The target is a GNAT family N-acetyltransferase from Devosia sp. Its binding site combines a largely hydrophobic helical surface with strands and loops rich in acidic residues.

Target sequence: MLRLKPLDASDLPIVEPWFDDTETQRWLGGREWPALGFSLQGPDRQLYLALDETTPVGLLDCETYPDNNASFAVLTAPEMRNRGIGRAILSAFMAEPAYSHISRFFAGIERGNVASAALMLSCSFVEGEEDEDGFIDFEYRRS

Starting minibinder, 64 residues: MPRIKEIPAIDEKGEKVIVKINLDINWAYWYDKKGKLYPAHFYPPEDAYYKQKGGRLKQLKVLN

Here is the predicted structure of the unmutated complex.
């Protein structure tokens, strides 16, 4: 039973160790990322802690656009990878009532990030074209 | 016609970027070199904006 809780300051010590992981650093950032991301929350950007009951299992970072698009990034706790948790986090995110008006979800996935690309495809996202910075938008559209 | 404020900035590679603010809806954004639009996020402690691409957070240092 997975839920998304808005990240608060007391969650920072819980998630910061995930940013010691080499794969997290390769694709997202180091230990400074969670406090910076937390401080950048606002009307158009929200960080979430993903919980399986009381157990922290990941993060979701969401940006909303004026045209009812949302971009996001998802991080599964390093010890919990390859267990379907990333798919569960993304499914919970897209089902949130707060985002019922969003008609297009998308994520920019860097070239070589095979795990994230596989996750997007497993959630029926459509792969787009690679841009000059090596990012590929994966998108899911709904009415 | 939206009211747009432009804020010149320098990105993490030392390249110039214009942060735009739609003052009617209070929303900041920037365009990459190919014209793709991204949000920008204000960070008051540094008097700076941040851009996000692929989840990565990079500073846009405002030029005075």
């Amino acid at each position: 039973m997975l839920r998304l809780k808005p990240l608060d300051a007391s969650d920072l010590p819980i998630v910061e160790p995930w940013f010691d992981d080499t794969e997290t650093q390769r694709w997202l950032g180091g230990r400074e990322w969670p406090a910076l991301g937390f401080s950048l929350q606002g009307p158009d950007r929200q960080l979430y802690l993903a919980l399986d009951e009381t157990t922290p299992v990941g993060l979701l970072d969401c940006e909303t656009y004026p045209d009812n698009n949302a971009s996001f990034a998802v991080l599964t706790a390093p010890e919990m990878r390859n267990r379907g948790i990333g798919r569960a986090i993304l499914s919970a995110f897209m089902a949130e009532p707060a985002y019922s008006h969003i008609s297009r979800f998308f994520a920019g996935i860097e070239r070589g990030n095979v795990a994230s690309a596989a996750l997007m495809l497993s959630c029926s996202f459509v792969e787009g074209e690679e841009d000059e910075d090596g990012f590929i938008d994966f998108e899911y559209r709904r009415s | 016609m939206p009211r747009i404020k432009e804020i010149p900035a320098i990105d993490e590679k030392g390249e110039k970027v214009i942060v735009k603010i739609n003052l009617d809806i209070n929303w900041a954004y920037w365009y990459d070199k190919k014209g793709k639009l991204y949000p920008a996020h204000f960070y008051p402690p540094e008097d700076a904006y941040y851009k996000q691409k692929g989840g990565r957070l990079k500073q846009l240092k405002v030029l005075n």

At the outset, binder Y43, Y50 and L57 lie against the target's helical L36 and L40, while binder I25, W27, L37 and P39 gather around target Y65 and P66. Binder H41 and Q52 meet a polar patch formed by target R45, D61 and E63, and binder K36, K53 and R56 pair with other carboxylates. Both chains have a W27. All structures and binding effects described here are computed, and none has been measured.

The binder carrying G54A is predicted to bind far less well than the starting design, the first baseline. The loop glycine only grazes target W27, L28, G108 and F135. Alanine settles against F135, but binder K36 loses its salt bridge to target D137, and binder Y43 and Y50 lose contact with target L40 and L36, respectively. The added methyl may shift the binder, or the loop may need the backbone freedom of glycine.

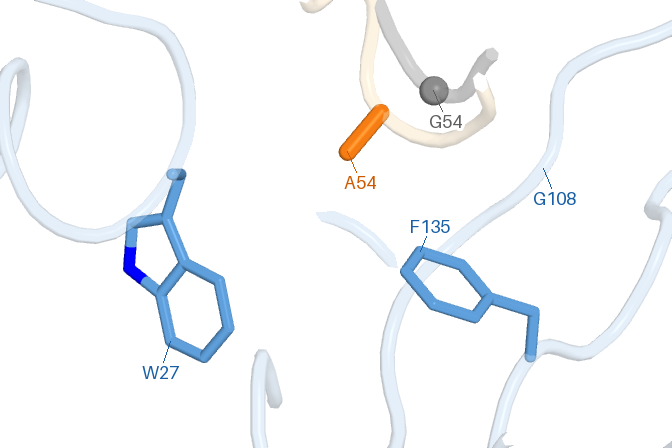
G54A beside target W27, G108 and F135, with the old side chain gray, the new one orange and target residues blue. Here and below, any dashes link polar atoms that lie close in one sampled model; the text follows the consensus of the predictions, so the two can differ.

For the W27F/Y43D variant, the computed verdict is severely detrimental. In the baseline, binder W27 rests on target D44, Y65 and P66, and binder Y43 on target L36, S39 and L40. The variant cannot be placed reliably, so its contacts are unknown. A carboxylate facing leucines is a plausible cause, although the pair does not isolate it.

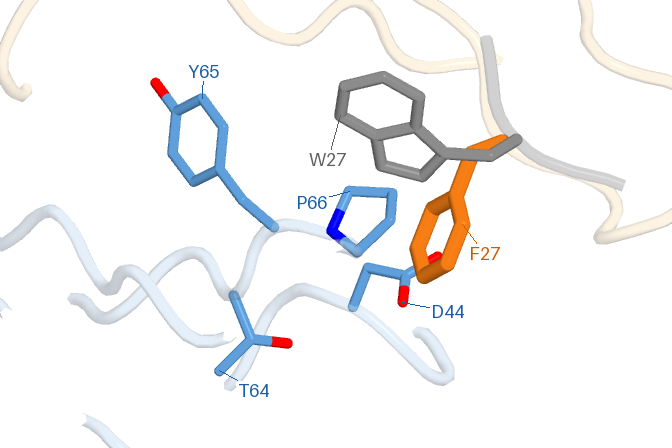
W27F laid onto the earlier design's pose, with target D44, T64, Y65 and P66.

The binder with Q52R is expected to bind more avidly than the baseline. Glutamine, on strand 6, hydrogen-bonds to target R45 and D61 and touches E63. Arginine forms salt bridges with D61 and E63, hydrogen-bonds to S71 and the D61 backbone, and reaches F72 and A73. Binder R56 also gains contact with target L28. A long cationic side chain appears to suit this acidic patch better than the amide does, and Q52R is carried forward.

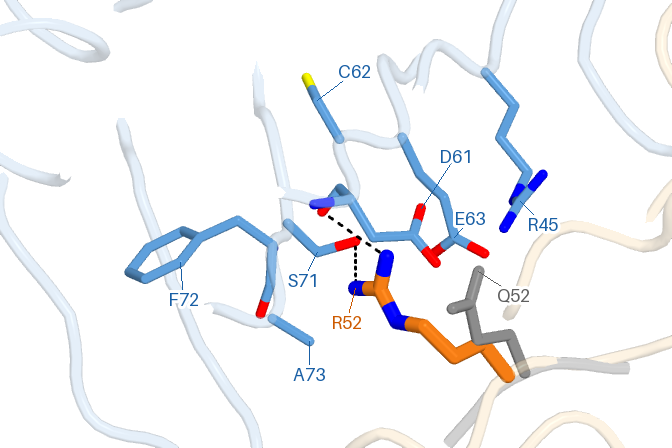
Q52R among target R45, D61, E63, S71, F72 and A73.

K36R is predicted to be neutral for binding. Lysine and arginine at this strand 4 position both form a salt bridge with target D137. The larger guanidinium group finds no further partner, which may be why it adds nothing, and lysine stays.

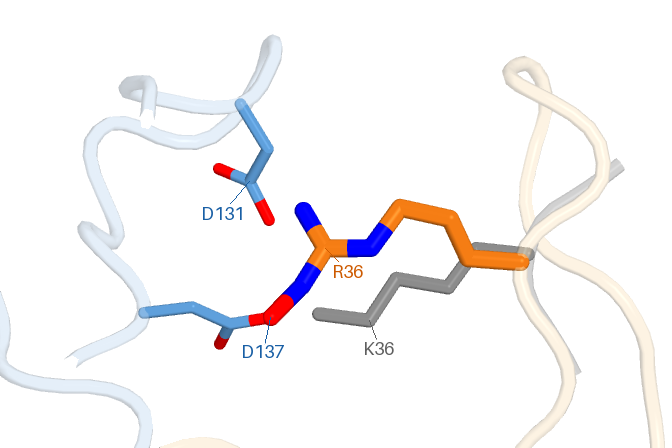
K36R with target D131 and D137.

Carrying W27Y/R52A, the binder falls far below the baseline in modelled binding. Tyrosine on strand 3 keeps target D44 and P66 but loses Y65, and alanine gives up the arginine's network, only brushing E63. Binder H41, Y50 and R56 also lose packing against target E63, L40 and L28, respectively, although binder K34 gains target D131. The interface seems to loosen broadly, and neither swap can be blamed alone.

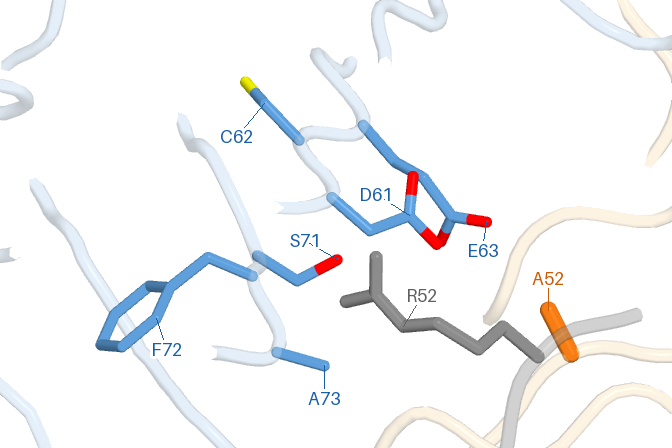
R52A with target D61, E63, S71, F72 and A73.

The W27F variant is computed to be inconsequential. Phenylalanine retains target D44 and P66 while losing Y65, so the full indole seems dispensable. This points to Y43D, alone or in combination, as the likely trouble in the earlier pair. The baseline keeps tryptophan.

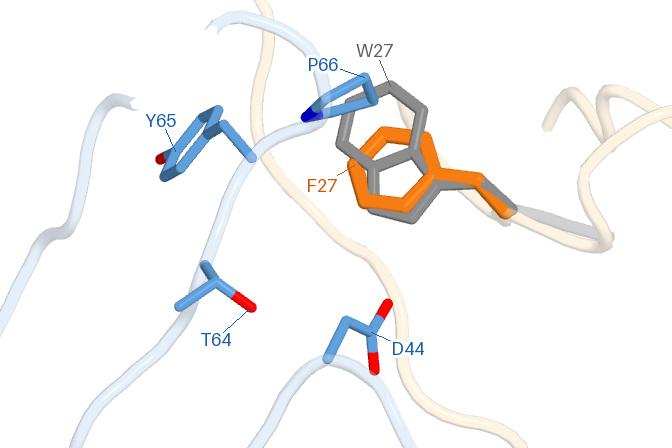
W27F beside target D44, T64, Y65 and P66.

With I25T/R52T, the binder is expected to bind less avidly than the baseline. Loop residue 25 loses its contact with target P66 and finds no lasting replacement. Threonine at 52 touches and hydrogen-bonds to target E63, but lacks the charge and reach of arginine. Either loss could contribute, and neither swap is kept.

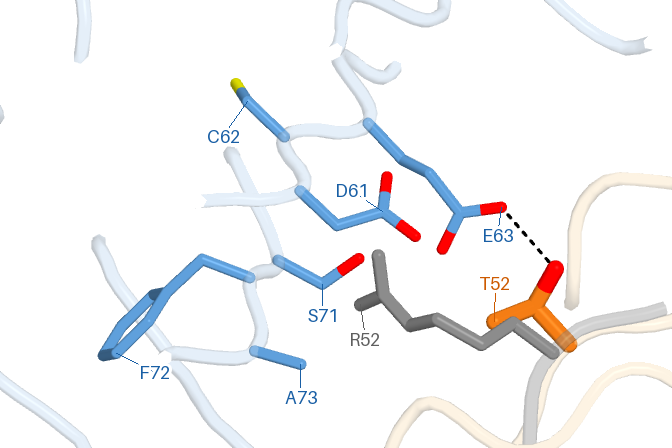
R52T near target D61, E63, S71, F72 and A73.

K51Y/R56K is favorable for predicted binding, and both swaps enter the baseline. Position 51, on strand 6, has no persistent target contact as either residue. On strand 7, lysine at 56 preserves the hydrogen bond to the target R26 backbone and the packing against target W27 and L28, but loses the salt bridge to E110.

Elsewhere, binder R52 gains a hydrogen bond to the target F72 backbone, binder K53 gains packing against target D133 while losing its bridge to D131, and binder K13 loses a bridge to D133. These contacts do not readily explain the gain. Tyrosine favors strand conformations and might steady the binder's fold.

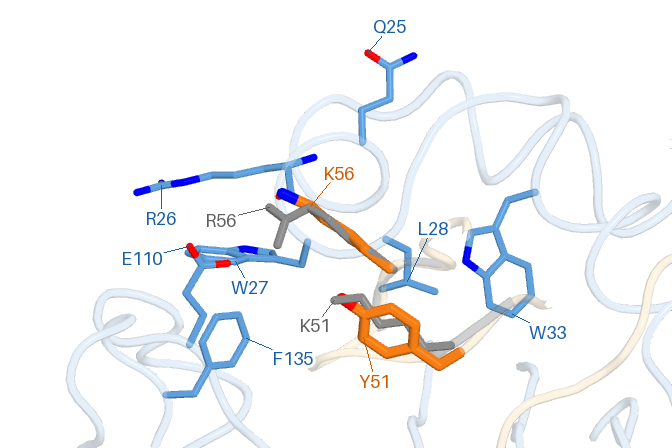
R56K and K51Y, with target R26, W27, L28 and E110.

The binder carrying K34F matches the new baseline in predicted binding. Both side chains at this loop position lean against target E132, so the contact apparently does not depend on a positive charge. The swap is not retained.

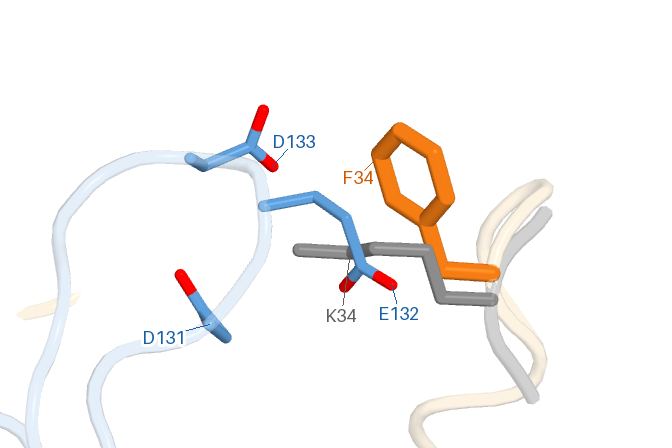
K34F alongside target D131, E132 and D133.

For the reversion K56R, the computed effect is negligible. Arginine makes the same contacts as lysine with target R26, W27 and L28, without recovering the E110 salt bridge. Because this variant still carries Y51, it suggests that K51Y supplies most of the earlier gain. K56 remains in the baseline.

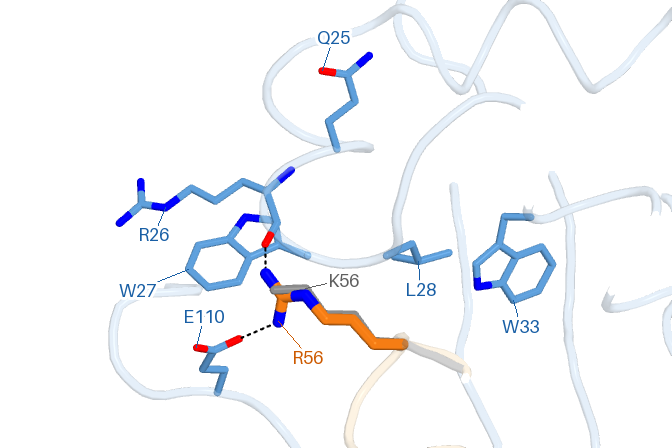
K56R with target R26, W27, L28 and E110.

The L37Y/P39L binder is expected to hold the target less tightly than the baseline does. On strand 4, tyrosine at 37 still meets target Y65, and leucine at 39 adds target D44 to the proline's contacts with E63 and Y65. Binder K53 and K56 gain salt bridges to target D131 and E110. The contacts leave the decline unexplained, though extra bulk or the loss of proline's rigidity could be responsible.

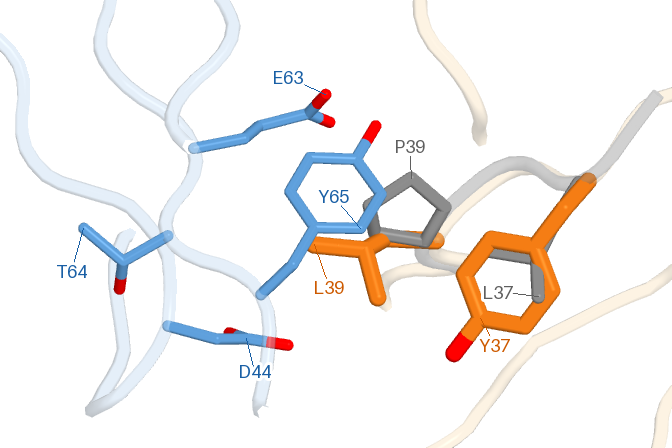
P39L and L37Y against target D44, E63, T64 and Y65.

W27F/G55A is modelled as neutral for binding. Phenylalanine again loses target Y65. Alanine in the loop keeps the backbone hydrogen bond to target W33 and adds contact with L28, while binder K13, K53 and K56 gain salt bridges to target D133, D131 and E110. Position 55 thus seems to accommodate a methyl that its neighbor at 54 does not. Neither swap is adopted.

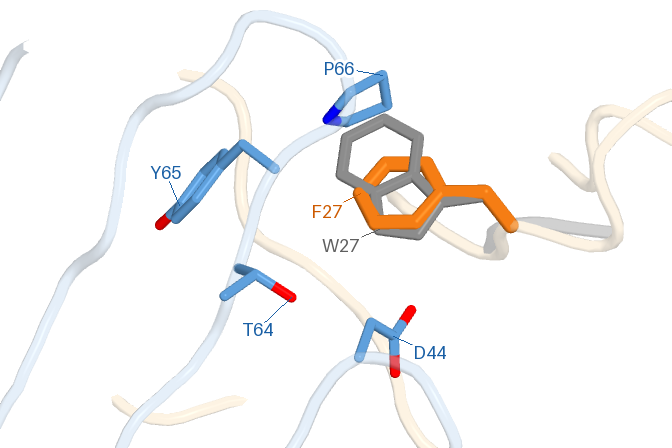
The W27F swap of this pair, with target D44, T64, Y65 and P66.

Carrying K56Y, the binder is level with the baseline in predicted binding. Tyrosine keeps the contacts with target R26, W27 and L28, extends to F135, and touches and hydrogen-bonds to E110. Lysine, arginine and tyrosine all fare alike here, suggesting that the contacts they share are sufficient.

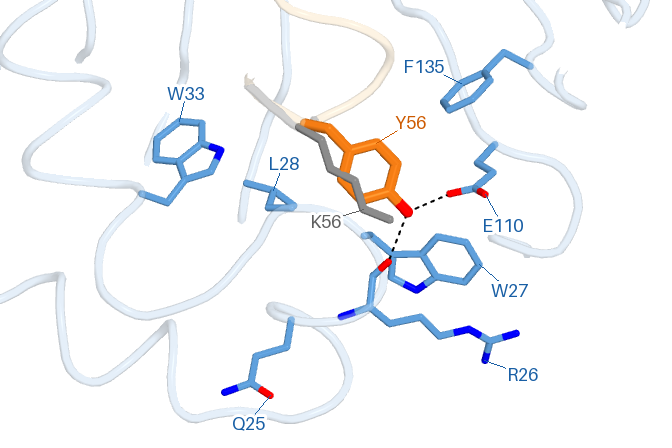
K56Y among target R26, W27, L28, E110 and F135.

The computed verdict on W27H/Y50S is strongly detrimental. Histidine hydrogen-bonds to target D44 and keeps P66 but loses Y65. Serine on strand 6 scarcely reaches target L36 and L40, which the tyrosine covers, and binder L57 also loses L40. New polar contacts from binder R52, K53 and K56 do not compensate. Uncovering the leucines is a likely cost, although the histidine may share responsibility.

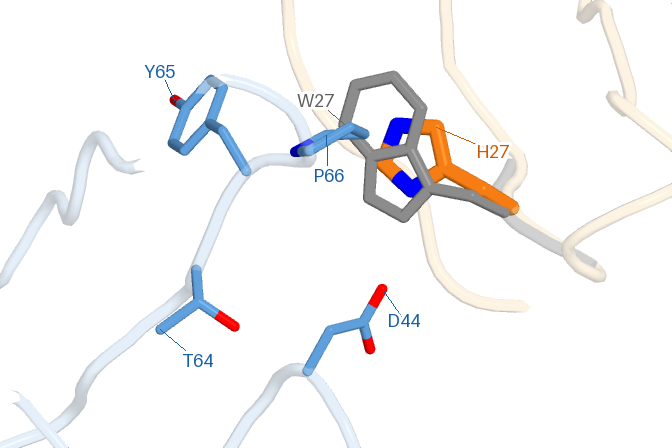
W27H beside target D44, T64, Y65 and P66.

The binder with W27D/R52T is expected to bind far less avidly than the baseline. No dependable bound arrangement emerges, so only the old contacts offer clues. Aspartate would replace an aromatic ring with negative charge near target D44, while threonine would remove the cation facing target D61 and E63. Both changes plausibly clash with the needs of an acidic surface.

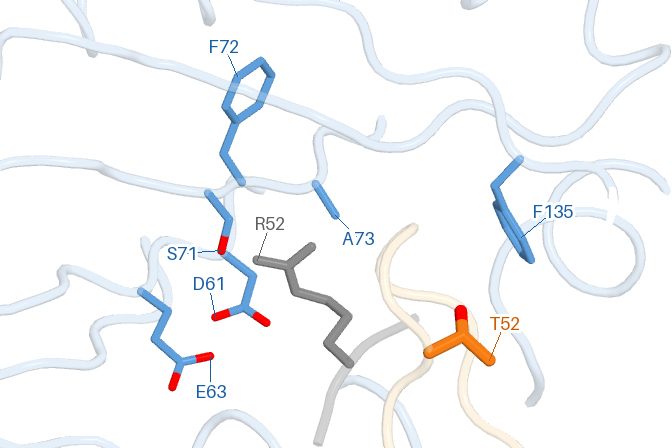
R52T with target D61, E63, S71, F72, A73 and F135.

K34R is neutral for predicted binding. Arginine keeps the loop's contact with target E132 and adds packing and a salt bridge with D131. An ion pair open to water often yields little net energy, which would fit the similar results for lysine, phenylalanine and arginine here.

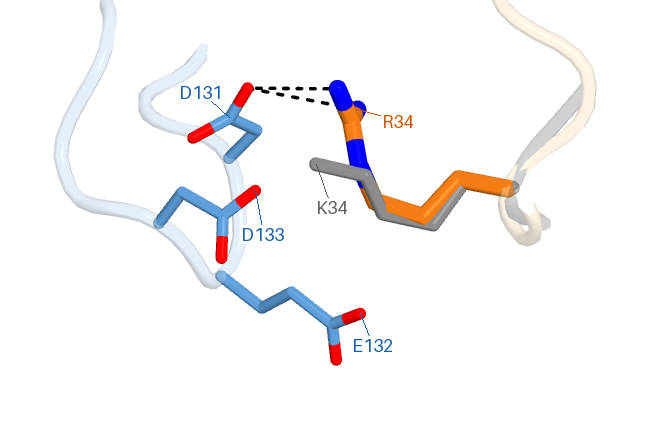
K34R alongside target D131, E132 and D133.

The binder carrying L37A/R52A roughly equals the baseline in modelled binding. Residue 37 exchanges its packing against target Y65 for a backbone hydrogen bond, and alanine at 52 only skims target E63. Binder K13, K53 and K56 gain salt bridges to target D133, D131 and E110, while packing against E132 and D133 recedes. These adjustments may offset the missing arginine, but the contacts do not settle the matter. R52 is evidently not required in every setting, though the baseline retains it and L37.

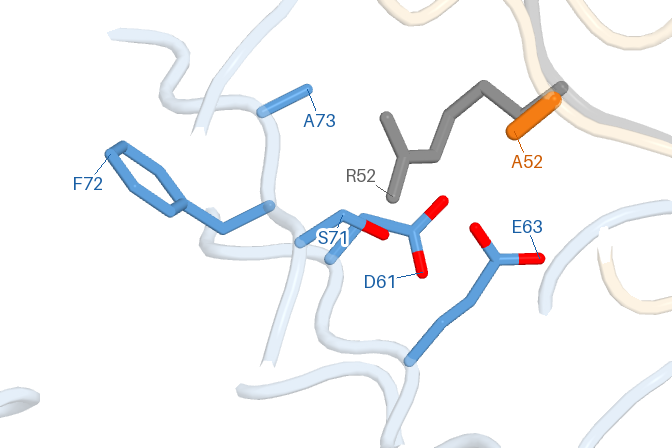
R52A facing target D61, E63, S71, F72 and A73.

The Y50H variant makes no appreciable difference in the computation. Histidine lies against target L36 and L40 as tyrosine does. Set beside the serine-containing variant, this suggests that a ring covering the leucines matters more than which ring it is.

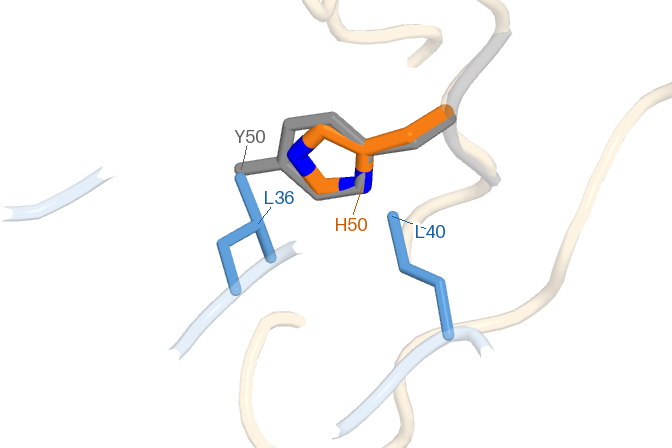
Y50H against target L36 and L40.

With H41M, the binder is expected to bind about as avidly as the baseline. Methionine on strand 5 keeps target L40 and R45 and adds D44, but gives up the hydrogen bond to E63. Binder R52 gains a hydrogen bond to the target S71 backbone. The histidine's polar contact seems replaceable when packing is preserved, and the baseline is unchanged.

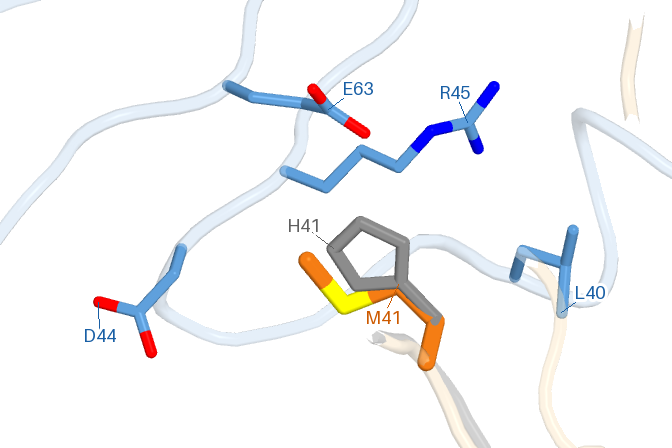
H41M with target L40, D44, R45 and E63.

The best design overall carries K51Y/Q52R/R56K. It is predicted to bind far better than the starting design, and its interface is modelled with confidence.

Final sequence: MPRIKEIPAIDEKGEKVIVKINLDINWAYWYDKKGKLYPAHFYPPEDAYYYRKGGKLKQLKVLN

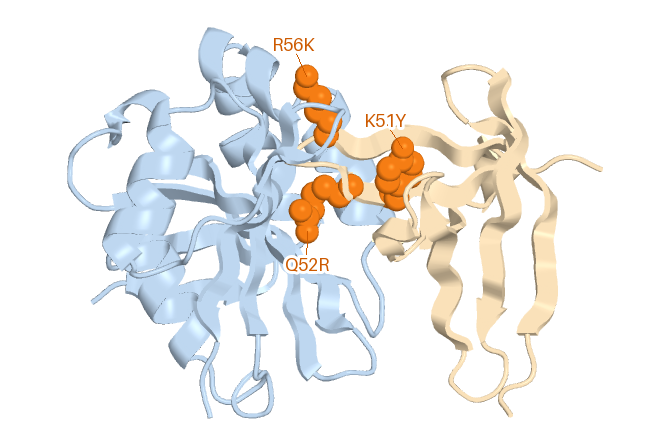
The final complex, with the target pale blue, the binder pale orange and side chains that differ from the start as orange spheres.

The predictions favor a binder that covers target L36 and L40 with large side chains, here Y43, Y50 and L57. Histidine also serves at 50, whereas paired swaps that include aspartate at 43 or serine at 50 fare very poorly. Beside target D44 and P66, binder position 27 accepts tryptophan or phenylalanine. Tyrosine, histidine and aspartate appear there only in strongly unfavorable pairs, so their individual costs remain uncertain.

Facing target D61 and E63, the predictions prefer arginine to glutamine at binder position 52, although alanine is tolerated alongside L37A. Tyrosine at 51 appears to help indirectly. Binder position 54 is best left as glycine, and enlarging 37 and 39 together is best avoided. Positions 34, 36, 41 and 56 tolerate the alternatives tried, but added contacts at such positions bring no predicted gain in binding.